# An antibody Fv against a DUF4255 domain protein

The binder covers a surface of strands, flanking helices and loops on a DUF4255 domain-containing protein from Acetobacteraceae. Every structure and binding outcome here is computed, with nothing measured.

Target: MDGSILGDASLSLQRMLEDEIRISFPDTSVSLESPKLARPNAPGEMVVSLWLHRVSRQADMLNHPPRRIGPDRVEAPRLPIDLHFLATPLGGDAVTRQRLLGVTLQALQANAVLAADRLAAPLVAAGIDALRLHLEPYDTEDLARLWHALSEPFELCAAYVVDFVLLPAGSQPRPAARVVDRRLRFGAAPAVAG

Starting design: VH: QVQLVQSGGEVKKPGASVKVSCKASGYIFRQSDISWVRQAPGQGLEWMGWISPRNGKTNYEQKFQGRVTMTTDTSTGTAYMELRSLTSDDTAVYYCARDNNEIYGVDPEDGLDVWGQGTTVTVSS VL: DIQLTQSPDSLAVSLGERATINCKSSQSLYDEFFEINELAWYQQKPGQPPKLLIYWGSTRASGVPDRFSGSGSGTDFTLTISSLQAEDVAVYYCQQRYTAPYTFGGGTKVDIK

The two are predicted to dock like this:
Amino acid sequence: MDGSILGDASLSLQRMLEDEIRISFPDTSVSLESPKLARPNAPGEMVVSLWLHRVSRQADMLNHPPRRIGPDRVEAPRLPIDLHFLATPLGGDAVTRQRLLGVTLQALQANAVLAADRLAAPLVAAGIDALRLHLEPYDTEDLARLWHALSEPFELCAAYVVDFVLLPAGSQPRPAARVVDRRLRFGAAPAVAG
Amino acid sequence: QVQLVQSGGEVKKPGASVKVSCKASGYIFRQSDISWVRQAPGQGLEWMGWISPRNGKTNYEQKFQGRVTMTTDTSTGTAYMELRSLTSDDTAVYYCARDNNEIYGVDPEDGLDVWGQGTTVTVSS
Amino acid sequence: DIQLTQSPDSLAVSLGERATINCKSSQSLYDEFFEINELAWYQQKPGQPPKLLIYWGSTRASGVPDRFSGSGSGTDFTLTISSLQAEDVAVYYCQQRYTAPYTFGGGTKVDIK
């Protein structure tokens, strides 16, 4: 499993959110750029910026040793990282942006677990079983600090944290592939003893 | 300025409890964990555990399991560490520290990058 | 649990000379996914809280002078002070951040010779 999974996760989220939004806003796109770079040029154009602005390690799951789950079985290694996204409606007038945010929140809440059939193929091949999305309840001061870093006027937005659910060891819901087999050795020292 | 300001020193009797507060300011409190580290007189640093303000999860070092409770109040940006059933071996300076795990972002760092001033707890008869 | 062994326990170094502190881990601290070593170094001056110097084995924290450098990988790590200054008199600790409990080394006291 390599670092390309960050981009593949972003693409999977982009596709899901765009599909959901376009039910109500057919001409709206989802950009992975920051709000500053994603801002539309035309007055009637609408974009949702879905910006990965921070990557952190989950301290509670960081490099835990495999746990026993039975006499002859050990829990697979985890990939304990958090992806921090900011979803920002841009363009149009204020009421339209507020409606778009509402649709955006509904889509993210309805798809809080994005299962393997909704993921980019490389994620599935790497042993990612799902993405989980969690609302990150920032207060006003927190958002001000984030928008200050953008050097942009504040926009109405929603913050989400996304994490990876890995396929458990010994489970084989996917067809056998070389990548899946190498994935089961991910994070293990070459000397499996010890 | 990122700061962690701890409550003042305390003198306790064996068997009592102590609750140390750690007030955070200058950063987004929910984005980083808080570790608690203690140092007995003349000794090295001893990691006690951490708490994540994001979800309230904790991880305690085994020797403190059952005697320690770590909590946060996200509305005030304050972390707390309560240590119960004190003995003279618990005499130490107790530190809170921001446990930064940011790999990518505005200011990535990893480790205990900001420390409180320390709270001296003395356990004596 | 991961044990960290620091050496030496103490050292005395003349002003302007190199100080070298070692930290050995009972198991590898290398994270293959992020390609980082989960080892940090801290400085603690008398009467003060510790201060982060180095993280990921070799990355200097903000505001740390260039004379401090970290090196090593896997199980063997080194903190080097290339030209010891008077203000560098302190105890230095390594910490592994690979898996809980996030243990510290025993410390190395650095004094001026």

Residues are numbered sequentially along each chain. Each mutant is compared with the template, the best design so far.

## Heavy Glu102 to Trp and Tyr104 to Trp

Can CDR-H3 take two tryptophans?

Prediction: A large loss. In the template, Glu102 lies against target Arg54, while Tyr104 packs on target Val55 and pairs with its backbone. The mutant has no reliable pose. Crowding is plausible, but neither substitution can be singled out.

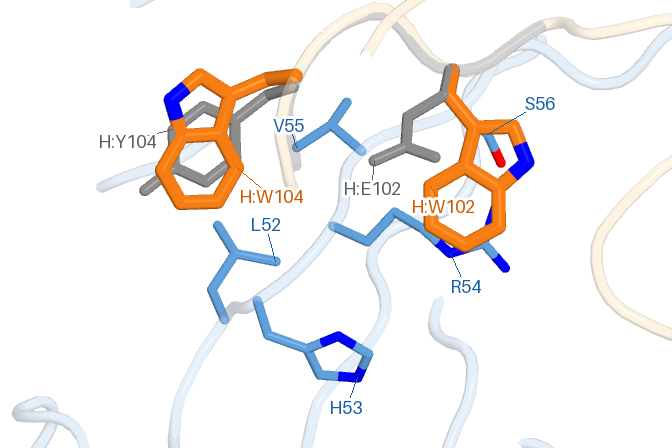
Heavy Glu102 to Trp and Tyr104 to Trp, overlaid on the template pose near target Arg54 and Val55, with old side chains gray, new ones orange and target residues blue. Here and below, any dashes link polar atoms that lie close in one sampled model; only those that persist from model to model count as bonds in the text.

## Light Phe33 to Tyr

What does a hydroxyl do on this CDR-L1 ring?

Prediction: Computed binding goes down. Phe33 rests against target Met1, Asp2, Ile5, Leu79 and Ile81, a mostly greasy patch that may disfavor a polar tip. The mutant's placement is uncertain.

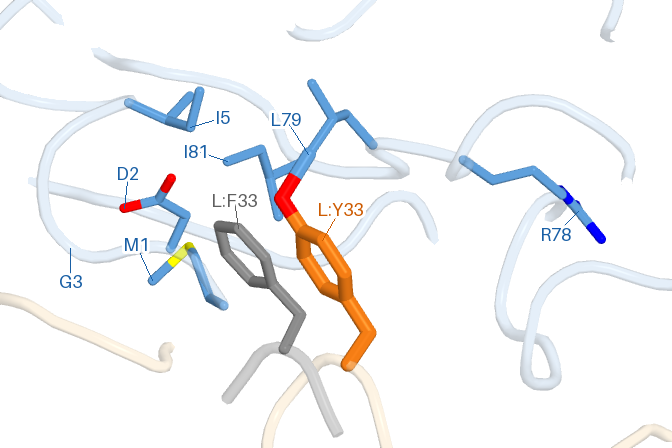
Light Phe33 to Tyr near target Met1, Ile5, Leu79 and Ile81.

## Heavy Arg30 to Asp

How does CDR-H1 respond to a charge reversal?

Prediction: The mutant falls far behind, without a dependable pose. Arg30 packs on target Pro137. Aspartate has less reach and might be repelled by neighboring target Glu136.

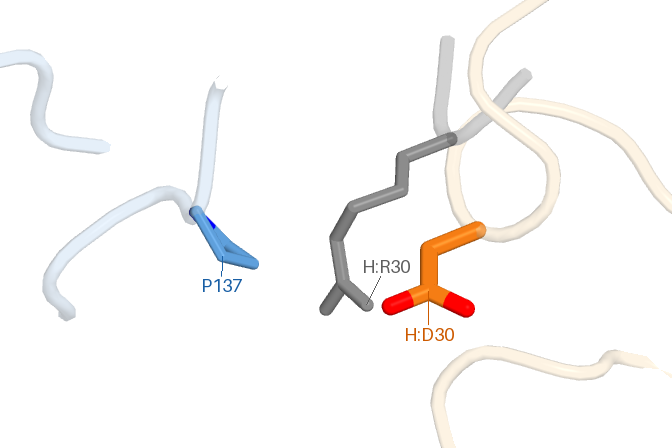
Heavy Arg30 to Asp beside target Pro137.

## Heavy Tyr104 to Arg

Can a long cation replace this ring?

Prediction: The substitution is expected to reduce affinity. Tyrosine packs on target Val55, whereas the arginine mutant finds no convincing pose. A flexible, charged chain may cover valine poorly.

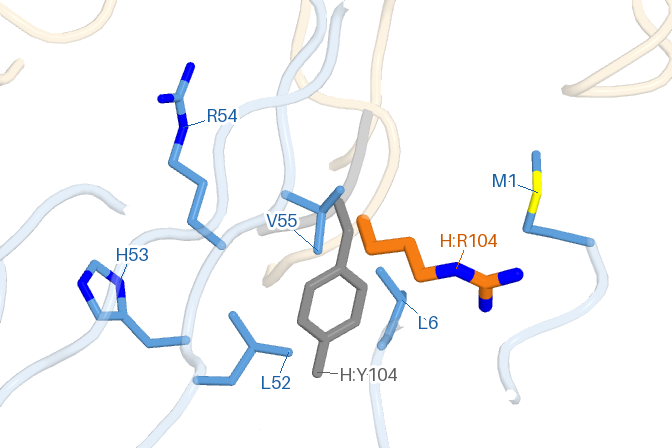
Heavy Tyr104 to Arg near target His53, Arg54 and Val55.

## Light Thr99 to Phe

What does extra bulk do here in CDR-L3?

Prediction: Essentially no change. Threonine grazes target Leu62, Asn63 and His64, and phenylalanine only brushes the first two, apparently finding nothing to fill.

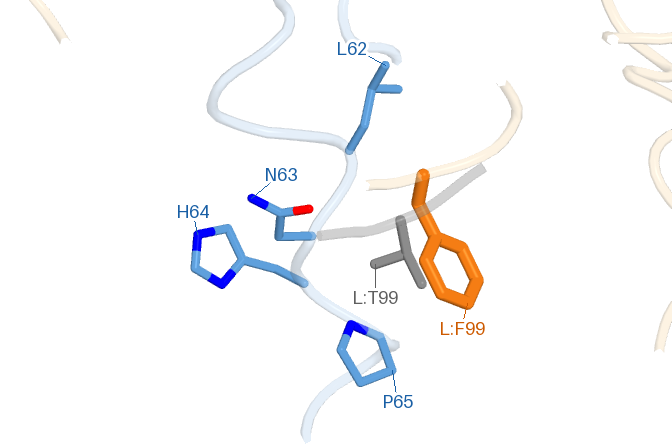
Light Thr99 to Phe beside target Leu62, Asn63 and His64.

## Heavy Ile28 to Val

Does one carbon matter in CDR-H1?

Prediction: Computed binding drops. Ile28 packs on the target helix at Asp142 and Arg145. Valine may be too short to do likewise, though the mutant's pose is too uncertain to tell.

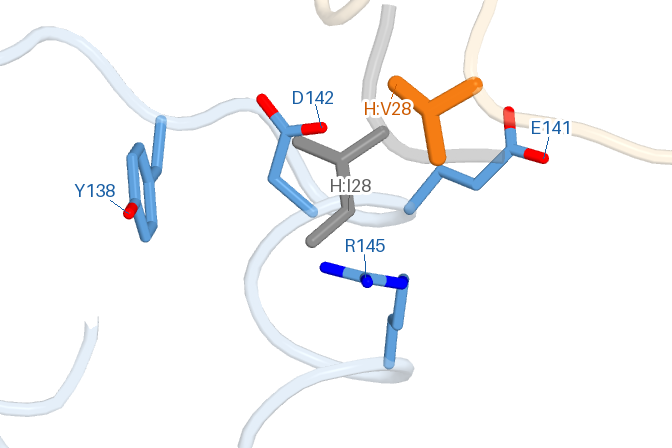
Heavy Ile28 to Val near target Asp142 and Arg145.

## Heavy Gly26 to Thr

What follows from adding a side chain here?

Prediction: The mutant comes out about level. Glycine's backbone hydrogen bond to target Arg145 fades to a faint contact, the pose shifts, and heavy Gln31 loses its bond to target Tyr138. These losses leave the tie unexplained.

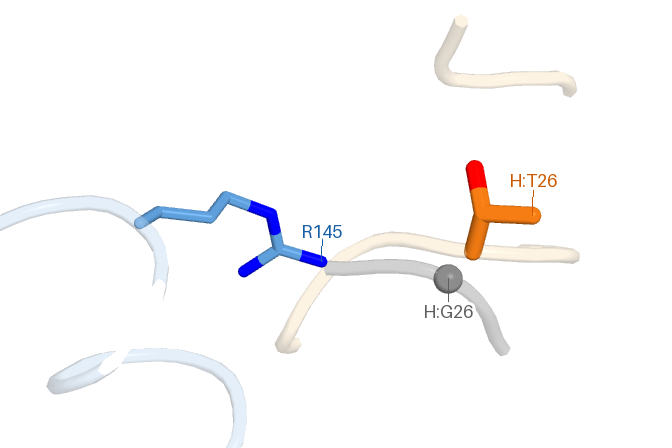
Heavy Gly26 to Thr beside target Arg145.

## Light Ala100 to Phe

How does a ring fare at this CDR-L3 position?

Prediction: A gain, making this mutant the template. Alanine has no lasting target contact, but phenylalanine reaches target Ala59. The added nonpolar packing seems to outweigh heavy Val106 losing contact with target Ala149.

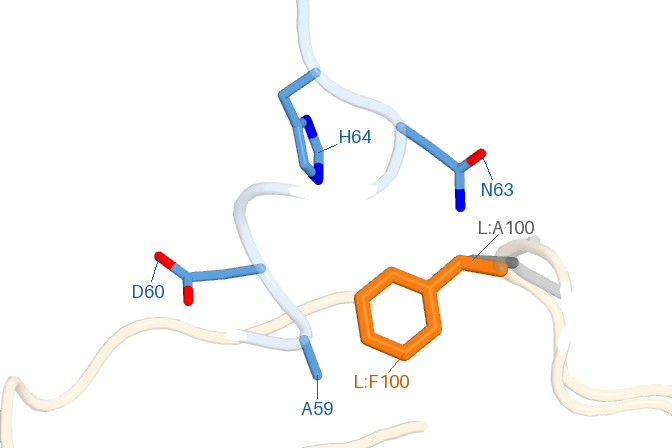
Light Ala100 to Phe near target Ala59 and Asp60, with the old binder overlaid on the new pose.

## Light Tyr98 to Ile

Can a branched chain stand in for tyrosine?

Prediction: Computed binding holds steady. Tyrosine skims target Asn63 and isoleucine skims target Arg57, so neither appears to contribute much. A new backbone hydrogen bond from light Arg97 to target Arg57 brings no net advantage.

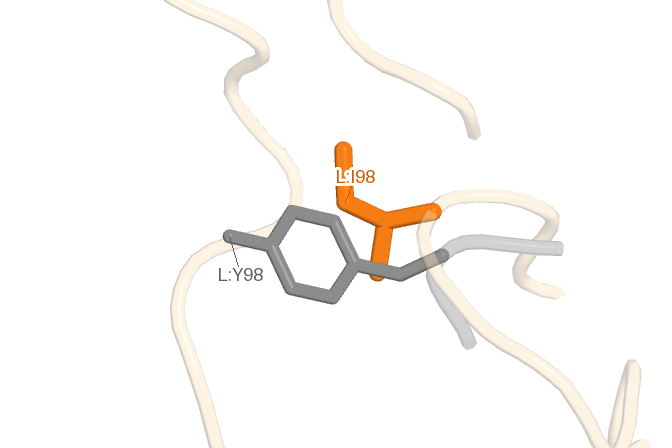
Light Tyr98 to Ile, with no target residue close enough to draw.

## Heavy Ile28 to Pro and Tyr104 to Thr

What happens when both side chains shrink?

Prediction: The pair is expected to reduce affinity sharply. Proline keeps target Asp142 and Arg145 but loses Tyr138. Threonine retains backbone pairing with target Val55, yet gives up tyrosine's packing on Val55, Val180 and Arg182 and its hydrogen bonds to the target backbone at 180–182. The pose shifts, and either substitution could be responsible.

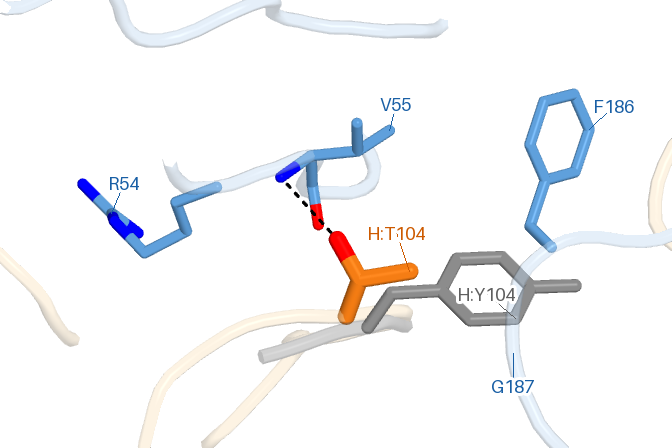
Heavy Tyr104 to Thr near target Val55 and Phe186, with the old binder overlaid on the new pose.

## Heavy Gln31 to His

How does an imidazole compare with an amide in CDR-H1?

Prediction: The mutant comes out ahead and becomes the template. In a shifted pose, histidine preserves glutamine's contacts with target Arg54 and its hydrogen bond to target Tyr138, while also packing on that tyrosine. A flat, polar ring probably helps by doing both jobs.

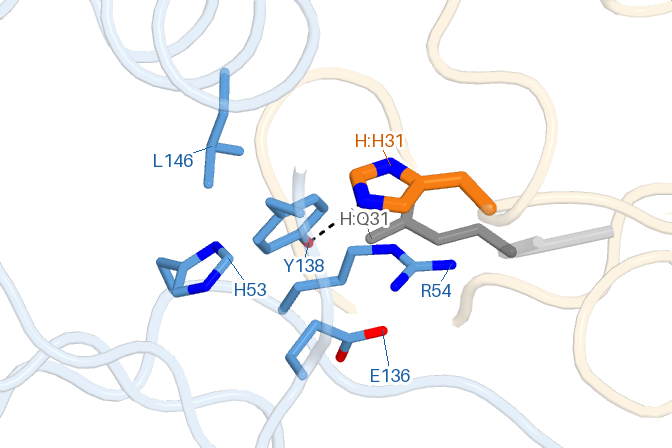
Heavy Gln31 to His near target Arg54 and Tyr138.

## Heavy Trp50 to His and light Thr99 to Gly

What does trimming both chains do?

Prediction: Little difference. Histidine keeps target Ala59 but loses packing on Asp60, and glycine lacks threonine's hydrogen bond to target Asn63. The pose shifts and heavy Asp110 loses its salt bridge to target Arg57. New hydrogen bonds, including one from heavy Asn55 to target Asp60, may compensate.

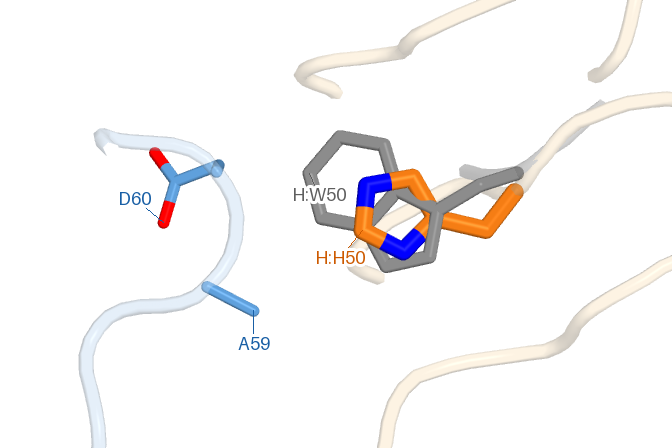
Heavy Trp50 to His beside target Ala59 and Asp60.

## Heavy Tyr27 to Gln

Can an amide replace this CDR-H1 ring?

Prediction: A loss. Tyrosine only grazes target Arg145. Glutamine packs on target Asp142, but the pose moves and heavy Ile28 loses target Tyr138, Asp142 and Arg145. The ring may hold the loop in shape for its neighbor.

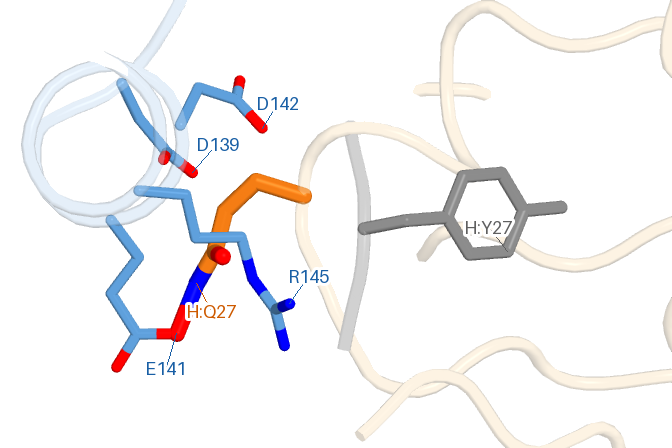
Heavy Tyr27 to Gln near target Asp142 and Arg145, with the old binder overlaid on the new pose.

## Light Glu35 to Arg

How does a charge reversal fare in CDR-L1?

Prediction: The mutant roughly ties with the template. Glutamate has no stable contact, while arginine lies against target Arg183, where like charges may offset the packing. Hydrogen bonds to target Asn63 also change partners.

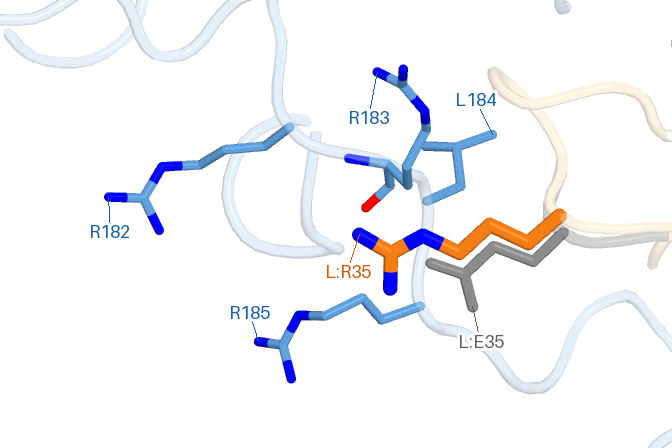
Light Glu35 to Arg near target Arg183, with the old binder overlaid on the new pose.

## Heavy His31 to Thr and light Glu32 to Asp

Can shorter polar residues serve at these sites?

Prediction: Computed binding declines. Threonine keeps the backbone bond to target Arg54 but loses packing there and the hydrogen bond to target Tyr138. The pose shifts, and heavy Arg30 loses its salt bridge to target Glu136. Neither acid at light 32 holds a target contact, so threonine is the likelier cause, though it is not tested alone.

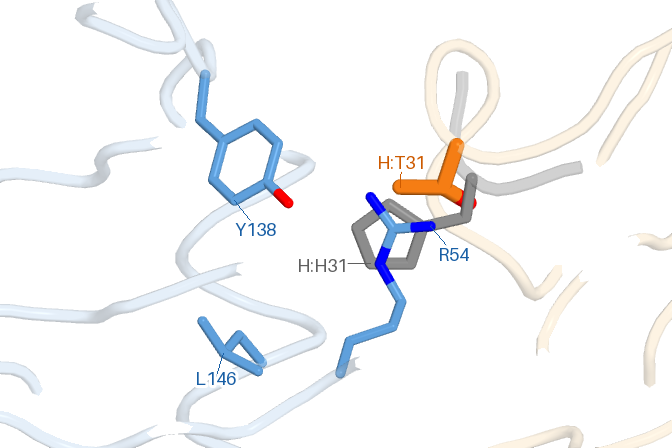
Heavy His31 to Thr near target Arg54 and Tyr138.

## Heavy Tyr104 to Thr

What does this substitution do on its own?

Prediction: The mutant lands far behind. Tyrosine now spans target His53, Arg54 and Val55, whereas threonine, in a shifted pose, packs only on Val55. Backbone pairing survives and gains an extra hydrogen bond, which suggests that the ring's coverage is what is missed.

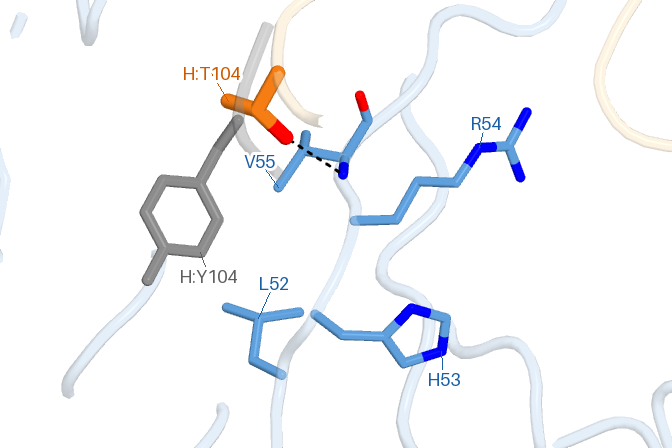
Heavy Tyr104 to Thr beside target His53, Arg54 and Val55.

## Heavy Val106 to Pro and light Ile36 to Phe

What do a proline in CDR-H3 and a ring in CDR-L1 do together?

Prediction: The pair is expected to enhance affinity and is carried forward. Proline keeps valine's contact with target Ala149, loses Leu150, and may stiffen the loop. Phenylalanine packs on target Arg57, which isoleucine merely brushes, possibly adding a cation–π interaction. Light Asp31 and Tyr98 also gain hydrogen bonds to target Asn63. The credit cannot be divided between the substitutions.

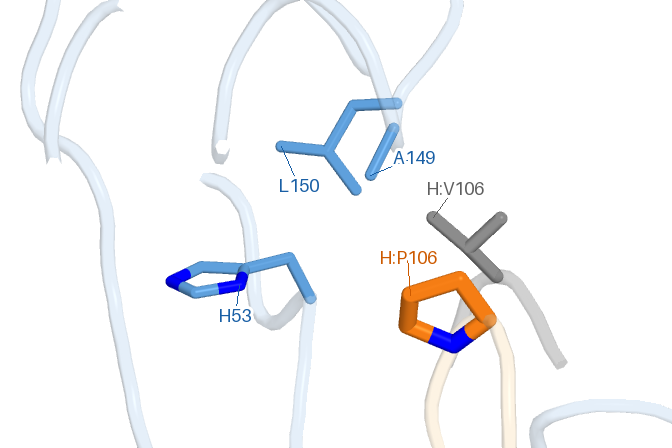
Heavy Val106 to Pro near target Ala149 and Leu150.

## What the target favors

The best design carries heavy Gln31 to His and Val106 to Pro, with light Ile36 to Phe and Ala100 to Phe. It comes out far ahead of the start in the prediction, with a confidently modelled interface.

Best design: VH: QVQLVQSGGEVKKPGASVKVSCKASGYIFRHSDISWVRQAPGQGLEWMGWISPRNGKTNYEQKFQGRVTMTTDTSTGTAYMELRSLTSDDTAVYYCARDNNEIYGPDPEDGLDVWGQGTTVTVSS VL: DIQLTQSPDSLAVSLGERATINCKSSQSLYDEFFEFNELAWYQQKPGQPPKLLIYWGSTRASGVPDRFSGSGSGTDFTLTISSLQAEDVAVYYCQQRYTFPYTFGGGTKVDIK

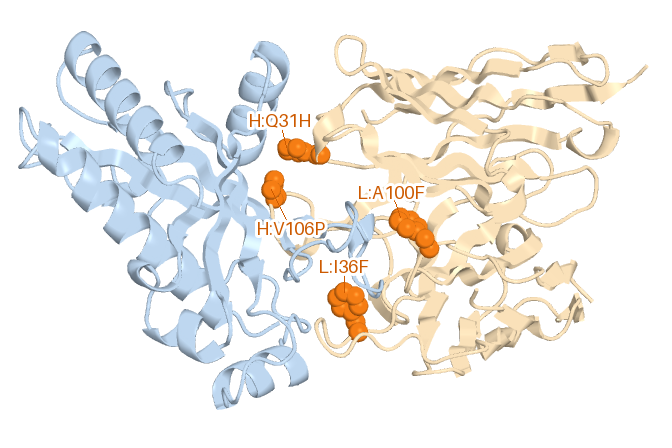
The whole final complex, with the target pale blue, the binder pale orange and side chains that differ from the start as orange spheres.

The predictions favor a CDR-H3 whose backbone pairs with the target strand at Val55 and Arg57, with tyrosine at heavy 104. Target Arg57 is met by aromatic rings, light Phe34 and Phe36, and by acids, heavy Asp110 and light Glu38. Light 33 suits phenylalanine against the target's nonpolar patch, and light 100 suits it against target Ala59.

Around target Tyr138, the predictions favor isoleucine at heavy 28 supported by Tyr27, a long cation at heavy 30 near target Glu136, and a hydrogen-bonding ring at heavy 31. They argue against shortening heavy 28, an acid at heavy 30, a hydroxyl on light 33, or trading away the tyrosines at heavy 27 and 104. The substitutions tried at heavy 26 and light 35, 98 and 99 make little computed difference.